Designing a nanobody against an EVE domain-containing protein

How can a binder grip a surface made mostly of loops, where acidic and polar groups lie beside small nonpolar patches? Polar groups that lose their water need new partners, while nonpolar ones need a matching shape. This site on an EVE domain-containing protein poses both problems for a nanobody. All structures and binding outcomes here are computed predictions, not measurements.

Target sequence: MTTIDVMTTADNSASSAAHRYWLMKSEPDECSIDDALAASGATVPWTGVRNYQARNFMRDEMRIGDGVLFYHSSCPEPGIAGIAEVASGTRTDPTQFDPQSPYVDPKSSPDKPRWLLLDVKALRKTRLLSLGELREHAELANLKVLQRGNRLSITEVDKVDWDCILNLLA

Starting nanobody: EVQLQASGGGLVQPGGSLRLSCAASGITSRIKMMSWYRQAPGKQREVVATITRSGKIKYQDSVEGRFTISRDMAKNTVYLQMNSLKPEDTAVYFCNANNPYFPGLNYWGQGTQVTVSS

A model of the two together, with the target as the first chain:
């Protein structure tokens, strides 16, 4: 790290403050942070979202360049395992029509597809910031993944929480 | 680099049972899905059942309730238990293994014939 990296003015942060931040859950047996980093361009299509609120986040609110906490779920050691970013707008999730896929939806049709995906680019693998460790940080009490009964695979992360998490991963 | 060895086909009367096996060998750590397909004479190959590494299972409607896919992770082997067999189940059955994030990781075994006739 060099001294050239020093910020020069206090009001030069508007474009970074325009981005939003998200936590996105992936089962590592389907797609781990290592799998995502190994993919072409470190970019994976985020398939298999089958909750309307999460789909609507992708369709209406997530934008290219938004920050992503790559969260491993449904595994022995759940937690934040990497940093990623939104890499595309939405498009039809083809797994809803694929008979081989566990995500096939026979009630969806090509004329009116129910489910969407967007691309996520993995930026780096981090140490595991486990669910247990996240719960030990009182300053993260409002983080949606920590809330009892929250089952959403995509949740928004406030900038304060994002910055806090990034500092913990440093 | 992944080889699939399918076995267990044969001739059986309607109402009978067969168990297919598909053993995977080689570098299997990146395989995320394994499936059974079948192809009847003059028809397109169709998926019958799928099991993912995470344990999700999907069946073709016509076999659900009669066929059971299962996995032995220690042996890298996938099974298809076929009960209440019908003449319409007659086909060559193929094992497939893939990773949907890596199109080049898509492997097929040799077929095994299943014949259901009186």
């Amino acid at each position: 790290m060099t001294t050239i990296d020093v910020m020069t003015t206090a009001d030069n942060s508007a474009s970074s403050a325009a981005h939003r931040y998200w936590l996105m859950k992936s089962e590592p047996d389907e797609c781990s942070i290592d799998d995502a980093l190994a993919a072409s361009g470190a970019t994976v299509p985020w398939t298999g979202v089958r909750n309307y609120q999460a789909r609507n986040f992708m369709r209406d609110e997530m934008r290219i360049g938004d920050g992503v906490l790559f969260y491993h779920s449904s595994c022995p050691e759940p937690g934040i395992a990497g940093i990623a970013e939104v890499a595309s707008g939405t498009r039809t999730d083809p797994t809803q029509f694929d008979p081989q896929s566990p995500y096939v939806d026979p009630k969806s049709s090509p004329d009116k597809p129910r489910w969407l995906l967007l691309d996520v680019k993995a930026l780096r693998k981090t140490r595991l910031l486990s669910l247990g460790e996240l719960r030990e940080h009182a300053e993260l009490a409002n983080l949606k993944v920590l809330q009892r009964g929250n089952r959403l695979s995509i949740t928004e992360v406030d900038k304060v929480d994002w910055d806090c998490i990034l500092n913990l991963l440093a | 680099e992944v080889q699939l060895q399918a076995s267990g086909g044969g001739l059986v009367q309607p109402g009978g049972s067969l168990r297919l096996s598909c053993a995977a060998s080689g570098i299997t750590s990146r395989i995320k899905m394994m499936s059974w397909y079948r192809q009847a004479p003059g028809k397109q190959r169709e998926v019958v059942a799928t099991i993912t590494r995470s344990g999700k299972i999907k069946y073709q409607d016509s076999v659900e309730g009669r066929f059971t896919i299962s996995r032995d992770m220690a042996k890298n082997t996938v099974y298809l238990q076929m009960n209440s067999l019908k003449p319409e189940d007659t086909a060559v059955y193929f094992c497939n293994a893939n990773n949907p994030y890596f199109p080049g990781l898509n492997y097929w075994g040799q077929g095994t014939q299943v014949t259901v006739s009186s």

Numbering runs sequentially along each chain rather than by an antibody scheme. Each mutant is made from the running best, initially the starting nanobody, and compared with it. Changes carry forward only where stated.

Problem: Binder Ser35, in CDR1, lies against target Gln100 and hydrogen-bonds to it. What does changing serine 35 to alanine do?

Solution: The mutant ranks far worse, with no reliable pose. Alanine lacks only the hydroxyl, which suggests that the hydrogen bond matters.

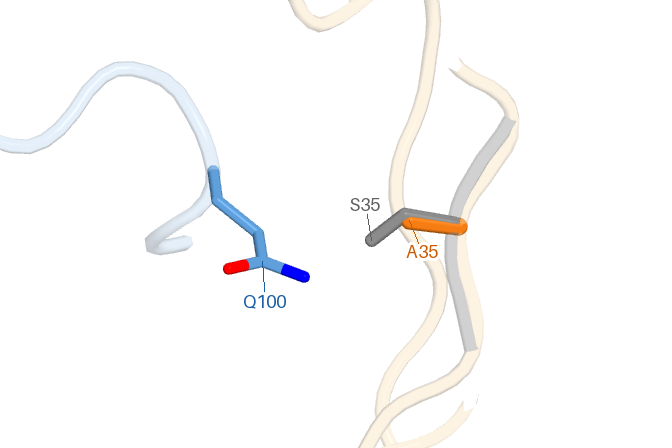
Serine 35 (gray) to alanine (orange), overlaid on the earlier pose, with target Gln100 (blue). Dashes in these pictures mark polar contacts in a single prediction; the text goes by what most predictions agree on, which may be fewer bonds.

Problem: What about serine 35 to glycine, at the same contact with target Gln100?

Solution: It underperforms badly in silico, and its placement is uncertain. Glycine also lacks the hydroxyl and may loosen the backbone.

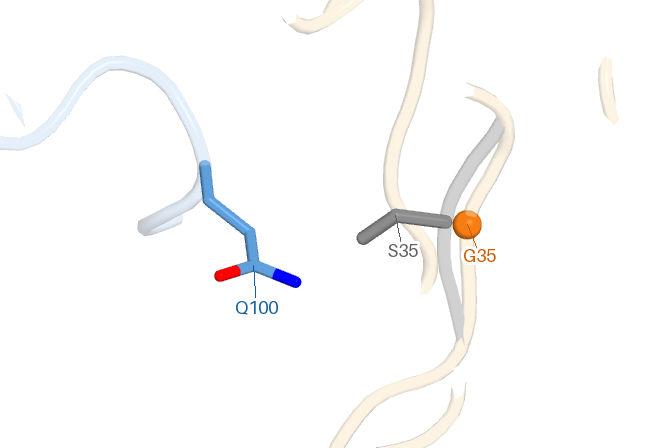
Serine 35 to glycine, overlaid on the earlier pose, with target Gln100.

Problem: In CDR2, binder Ser54 hydrogen-bonds to target Glu27 and Glu30. How does serine 54 to arginine fare?

Solution: The change is expected to reduce affinity greatly, and no dependable complex emerges. Positive charge might suit these acids, but arginine is probably too long to replace a compact hydroxyl.

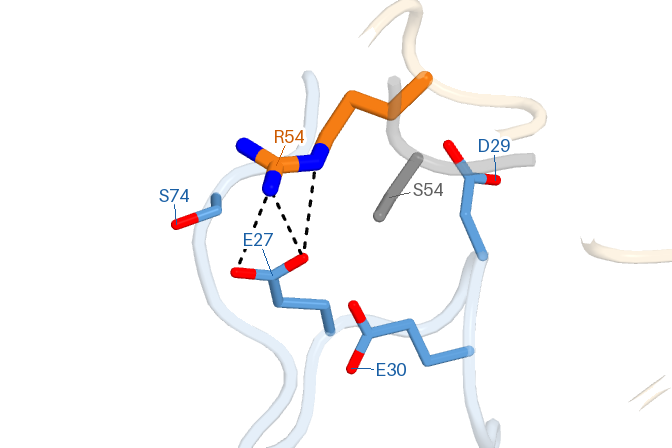
Serine 54 to arginine, with target Glu27, Asp29, Glu30 and Ser74.

Problem: Binder Ser54 meets those glutamates, while Asn98 in CDR3 grazes target Gln100. What if serine 54 to lysine accompanies asparagine 98 to threonine?

Solution: The pair is predicted to be very harmful and gives no trustworthy pose. Losing serine's hydrogen bonds is a plausible cause, but the two effects cannot be separated.

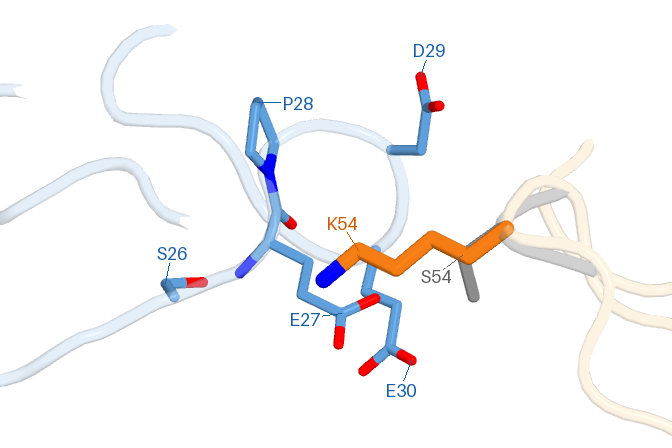
Serine 54 to lysine, overlaid on the earlier pose, with target Ser26 through Glu30.

Problem: Binder Thr52, in CDR2, rests on target Pro102. What follows from threonine 52 to alanine?

Solution: The ranking is far worse, and the binding mode is unresolved. Alanine may be too small to cover the proline ring or support the binder's loop.

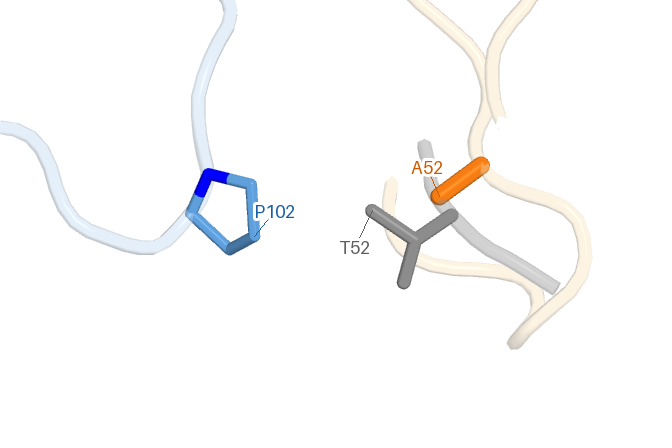
Threonine 52 to alanine, with target Pro102.

Problem: Binder Tyr101, in CDR3, covers target Cys31, Val44 and Pro45. How does tyrosine 101 to aspartate perform?

Solution: It underperforms heavily in silico, without a credible pose. A short acid probably leaves this nonpolar patch uncovered and may be repelled by the target's nearby acids.

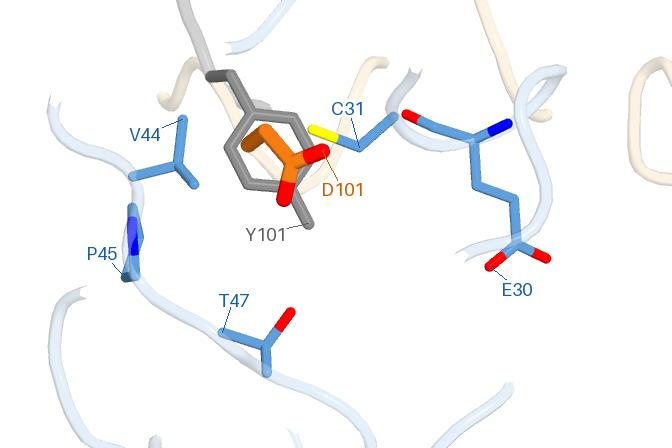
Tyrosine 101 to aspartate, with target Glu30, Cys31, Val44, Pro45 and Thr47.

Problem: Binder Lys32, in CDR1, runs along target Asp29 and Glu30 and forms a salt bridge with Asp35. What does lysine 32 to threonine do?

Solution: Affinity is expected to fall sharply. The new contacts are uncertain, but threonine likely lacks both the reach and the charge for this acidic patch.

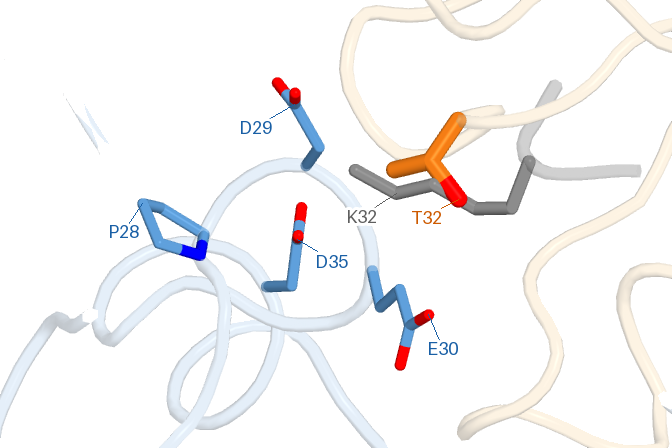
Lysine 32 to threonine, with target Pro28, Asp29, Glu30 and Asp35.

Problem: What happens with serine 54 to leucine, where the binder's hydroxyl meets target Glu27 and Glu30?

Solution: This mutant ranks far worse and cannot be placed reliably. Leucine offers the carboxylates no side-chain hydrogen bond and, like arginine and lysine, may crowd them.

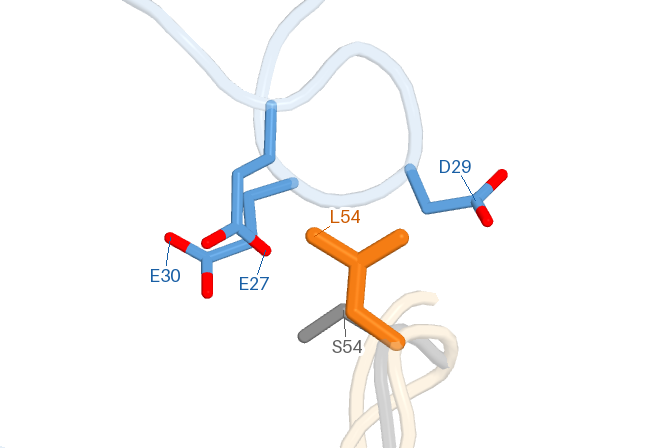
Serine 54 to leucine, overlaid on the earlier pose, with target Glu27, Asp29 and Glu30.

Problem: Binder Lys58, in CDR2, leans on target Val104. What comes of lysine 58 to alanine?

Solution: It outperforms the start in silico and becomes the running best. Ala58 only brushes target Pro99, Ser101 and Pro102, so new contacts hardly explain the gain. Removing an unpaired charge from a nonpolar patch may help.

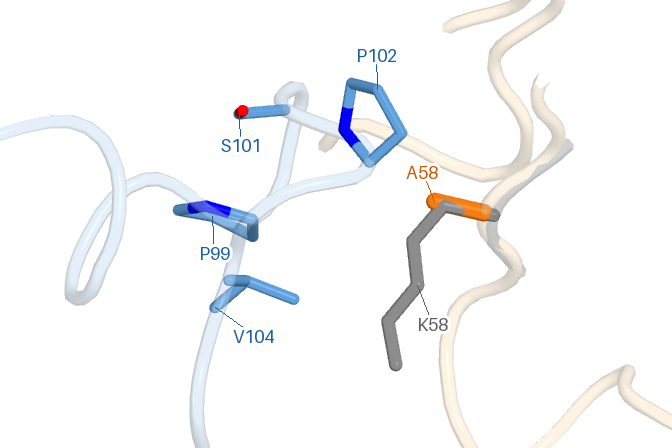
Lysine 58 to alanine, with target Pro99, Ser101, Pro102 and Val104.

Problem: Binder Ala58 skims that target loop, and Tyr101 covers target Cys31, Val44 and Pro45. What if alanine 58 to serine joins tyrosine 101 to phenylalanine?

Solution: Together they are predicted to be very harmful, leaving the pose in doubt. The hydroxyl added at 58, the one removed at 101, or both could be responsible.

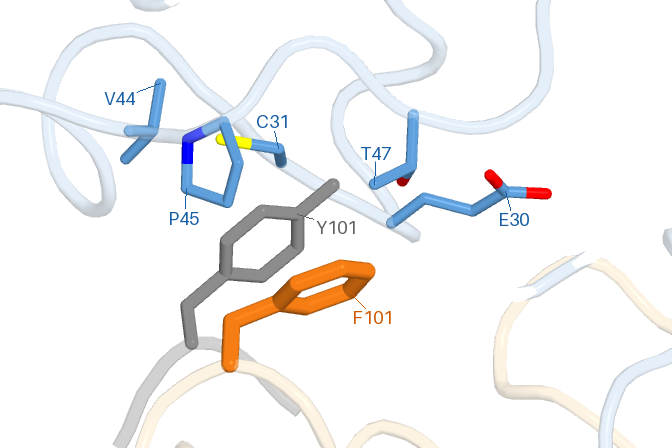
Tyrosine 101 to phenylalanine, overlaid on the earlier pose, with target Cys31, Val44, Pro45 and Thr47.

Problem: Binder Thr28, in CDR1, has no lasting target contact, while Arg53, in CDR2, lies against target Asp29 in a salt bridge. How do threonine 28 to valine and arginine 53 to lysine fare together?

Solution: The mutant ranks better, and both changes enter the running best. Val28 still has no consistent partner, and Lys53 touches target Asp29 without the salt bridge. These contacts do not explain the gain, and neither change can be credited alone.

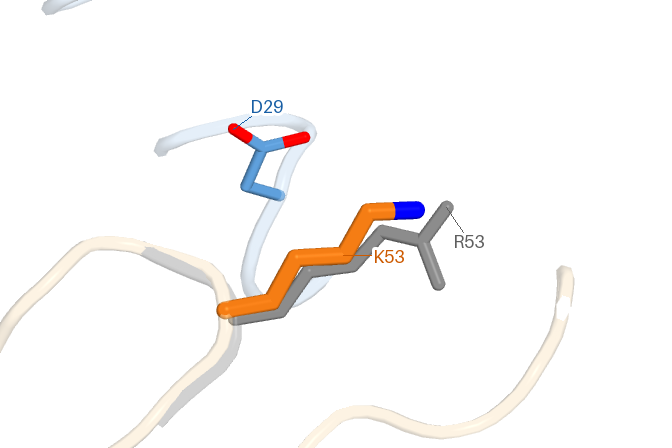
Arginine 53 to lysine, with target Asp29.

Problem: Binder Ser35 still hydrogen-bonds to target Gln100. What does serine 35 to glycine do in this background?

Solution: Again it underperforms severely in silico, with no settled pose. The changes elsewhere apparently cannot make up for the missing side chain.

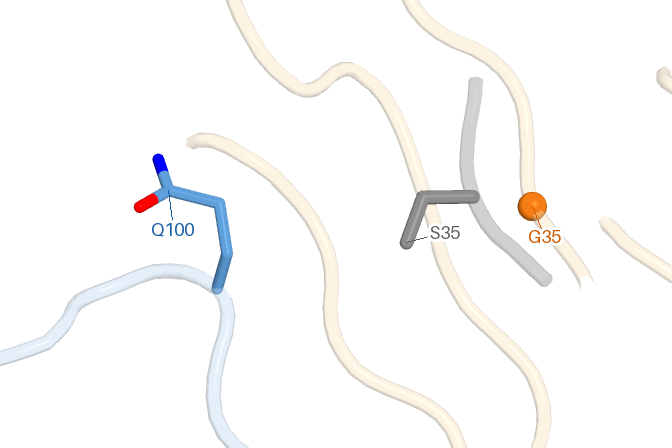
Serine 35 to glycine, with target Gln100.

Problem: Binder Phe102, in CDR3, sits on target Ala38 and Ala39. What about phenylalanine 102 to tryptophan?

Solution: A large reduction in affinity is expected. The pose shifts, with Trp102 touching target Asp34, Asp35 and Ala38. Binder Trp102 and Asn99 hydrogen-bond to target Asp35, which binder Tyr101 also meets. Target Gln100 gains contact with binder Ala58 but loses its packing against Met33 and its hydrogen bonds to Ser35 and Tyr37. The larger ring seems to gain contacts at the expense of more valuable ones.

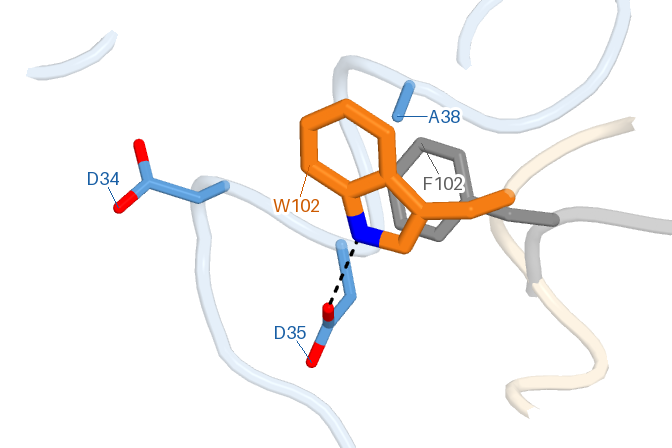
Phenylalanine 102 to tryptophan, with the old binder overlaid on the new pose, beside target Asp34, Asp35 and Ala38.

Problem: Binder Met33, in CDR1, presses against target Gln100. How does methionine 33 to proline rank?

Solution: It ranks far worse, and no convincing complex forms in the model. Proline probably gives up that packing and may distort the backbone leading to binder Ser35.

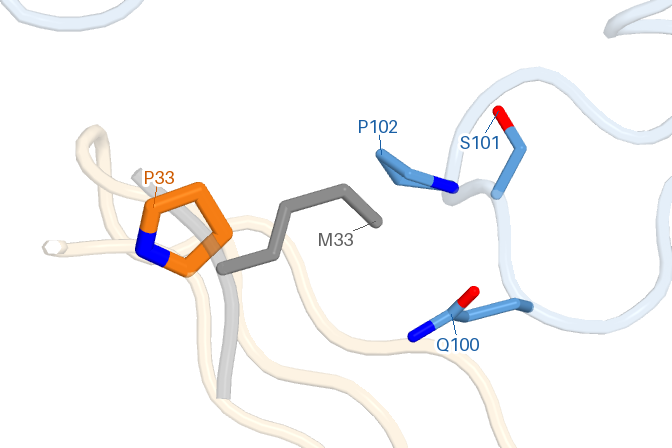
Methionine 33 to proline, overlaid on the earlier pose, with target Gln100, Ser101 and Pro102.

Problem: What results from serine 35 to aspartate, at the binder's hydrogen bond to target Gln100?

Solution: The change is predicted to be very harmful, with no clear pose. Polarity alone seems insufficient, as aspartate is larger and its charge is costly to bury.

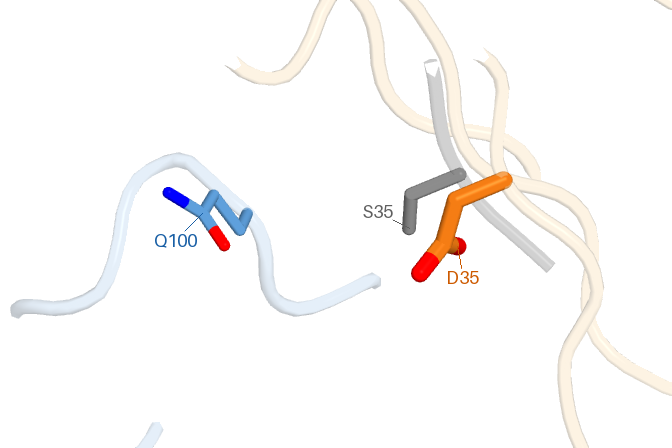
Serine 35 to aspartate, with target Gln100.

Problem: Binder Ala58 lightly contacts target Pro99, Ser101 and Pro102. What does alanine 58 to isoleucine do?

Solution: It is expected to enhance affinity and joins the running best. Ile58 nestles against target Pro102 and Val104, while binder Ser54 regains a hydrogen bond to target Glu27 and loses packing against Glu30. Isoleucine probably fills the nonpolar patch better than alanine, without lysine's charge.

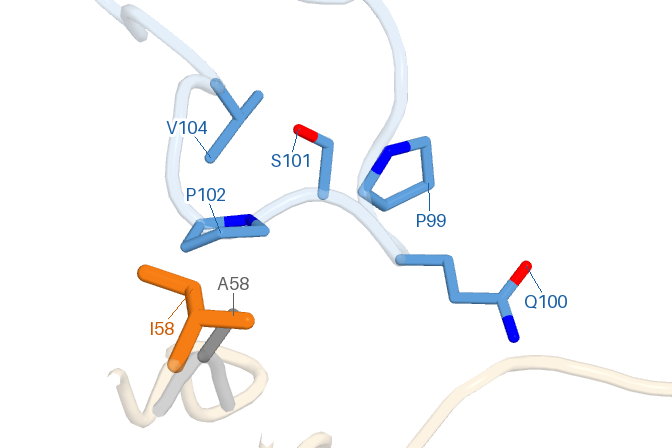
Alanine 58 to isoleucine, with target Pro99 through Pro102 and Val104.

Problem: Binder Ser35 hydrogen-bonds to target Gln100, and binder Ser54 to target Glu27 and Glu30. What happens when serine 35 to alanine and serine 54 to leucine are combined?

Solution: The mutant ranks far worse and lacks a reliable pose, as with each change alone earlier. The missing hydroxyls are the likely cause.

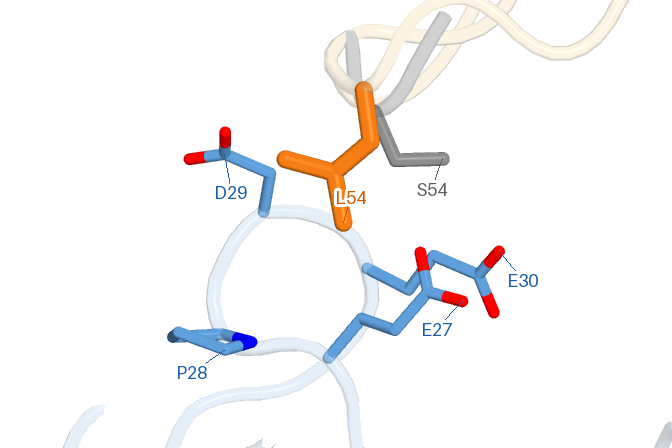
Serine 54 to leucine, overlaid on the earlier pose, with target Glu27 through Glu30.

The best design overall carries threonine 28 to valine, arginine 53 to lysine and lysine 58 to isoleucine. It ranks far better than the start, and its interface is predicted with confidence.

Final nanobody: EVQLQASGGGLVQPGGSLRLSCAASGIVSRIKMMSWYRQAPGKQREVVATITKSGKIIYQDSVEGRFTISRDMAKNTVYLQMNSLKPEDTAVYFCNANNPYFPGLNYWGQGTQVTVSS

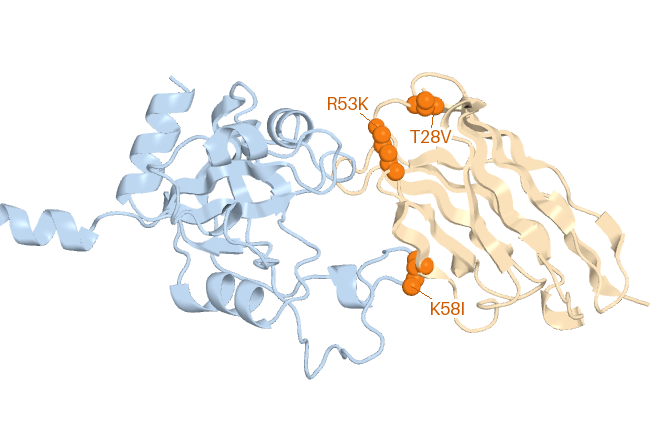
The final complex, with the target pale blue, the binder pale orange and side chains that differ from the start as orange spheres.

The predictions favor a binder that surrounds target Gln100, with hydrogen bonds from Ser35, Tyr37, Thr50 and Asn96 and packing from Met33 and Val47. At the target's acidic patch, they favor binder Lys32 paired with target Asp35, and binder Lys56 and the small Ser54 engaging target Glu27 and Glu30. Of these, binder positions 37, 47, 50, 56 and 96 are supported only by modeled contacts.

Nonpolar patches appear to need well-sized, uncharged partners: binder Thr52 on target Pro102, binder Ile58 on target Pro102 and Val104, binder Tyr101 on target Cys31, Val44 and Pro45, and binder Phe102 on target Ala38 and Ala39. In the binder, the predictions argue against replacing Ser35 or Ser54, shortening Lys32 or Thr52, and placing proline at 33, an acid at 101 or tryptophan at 102.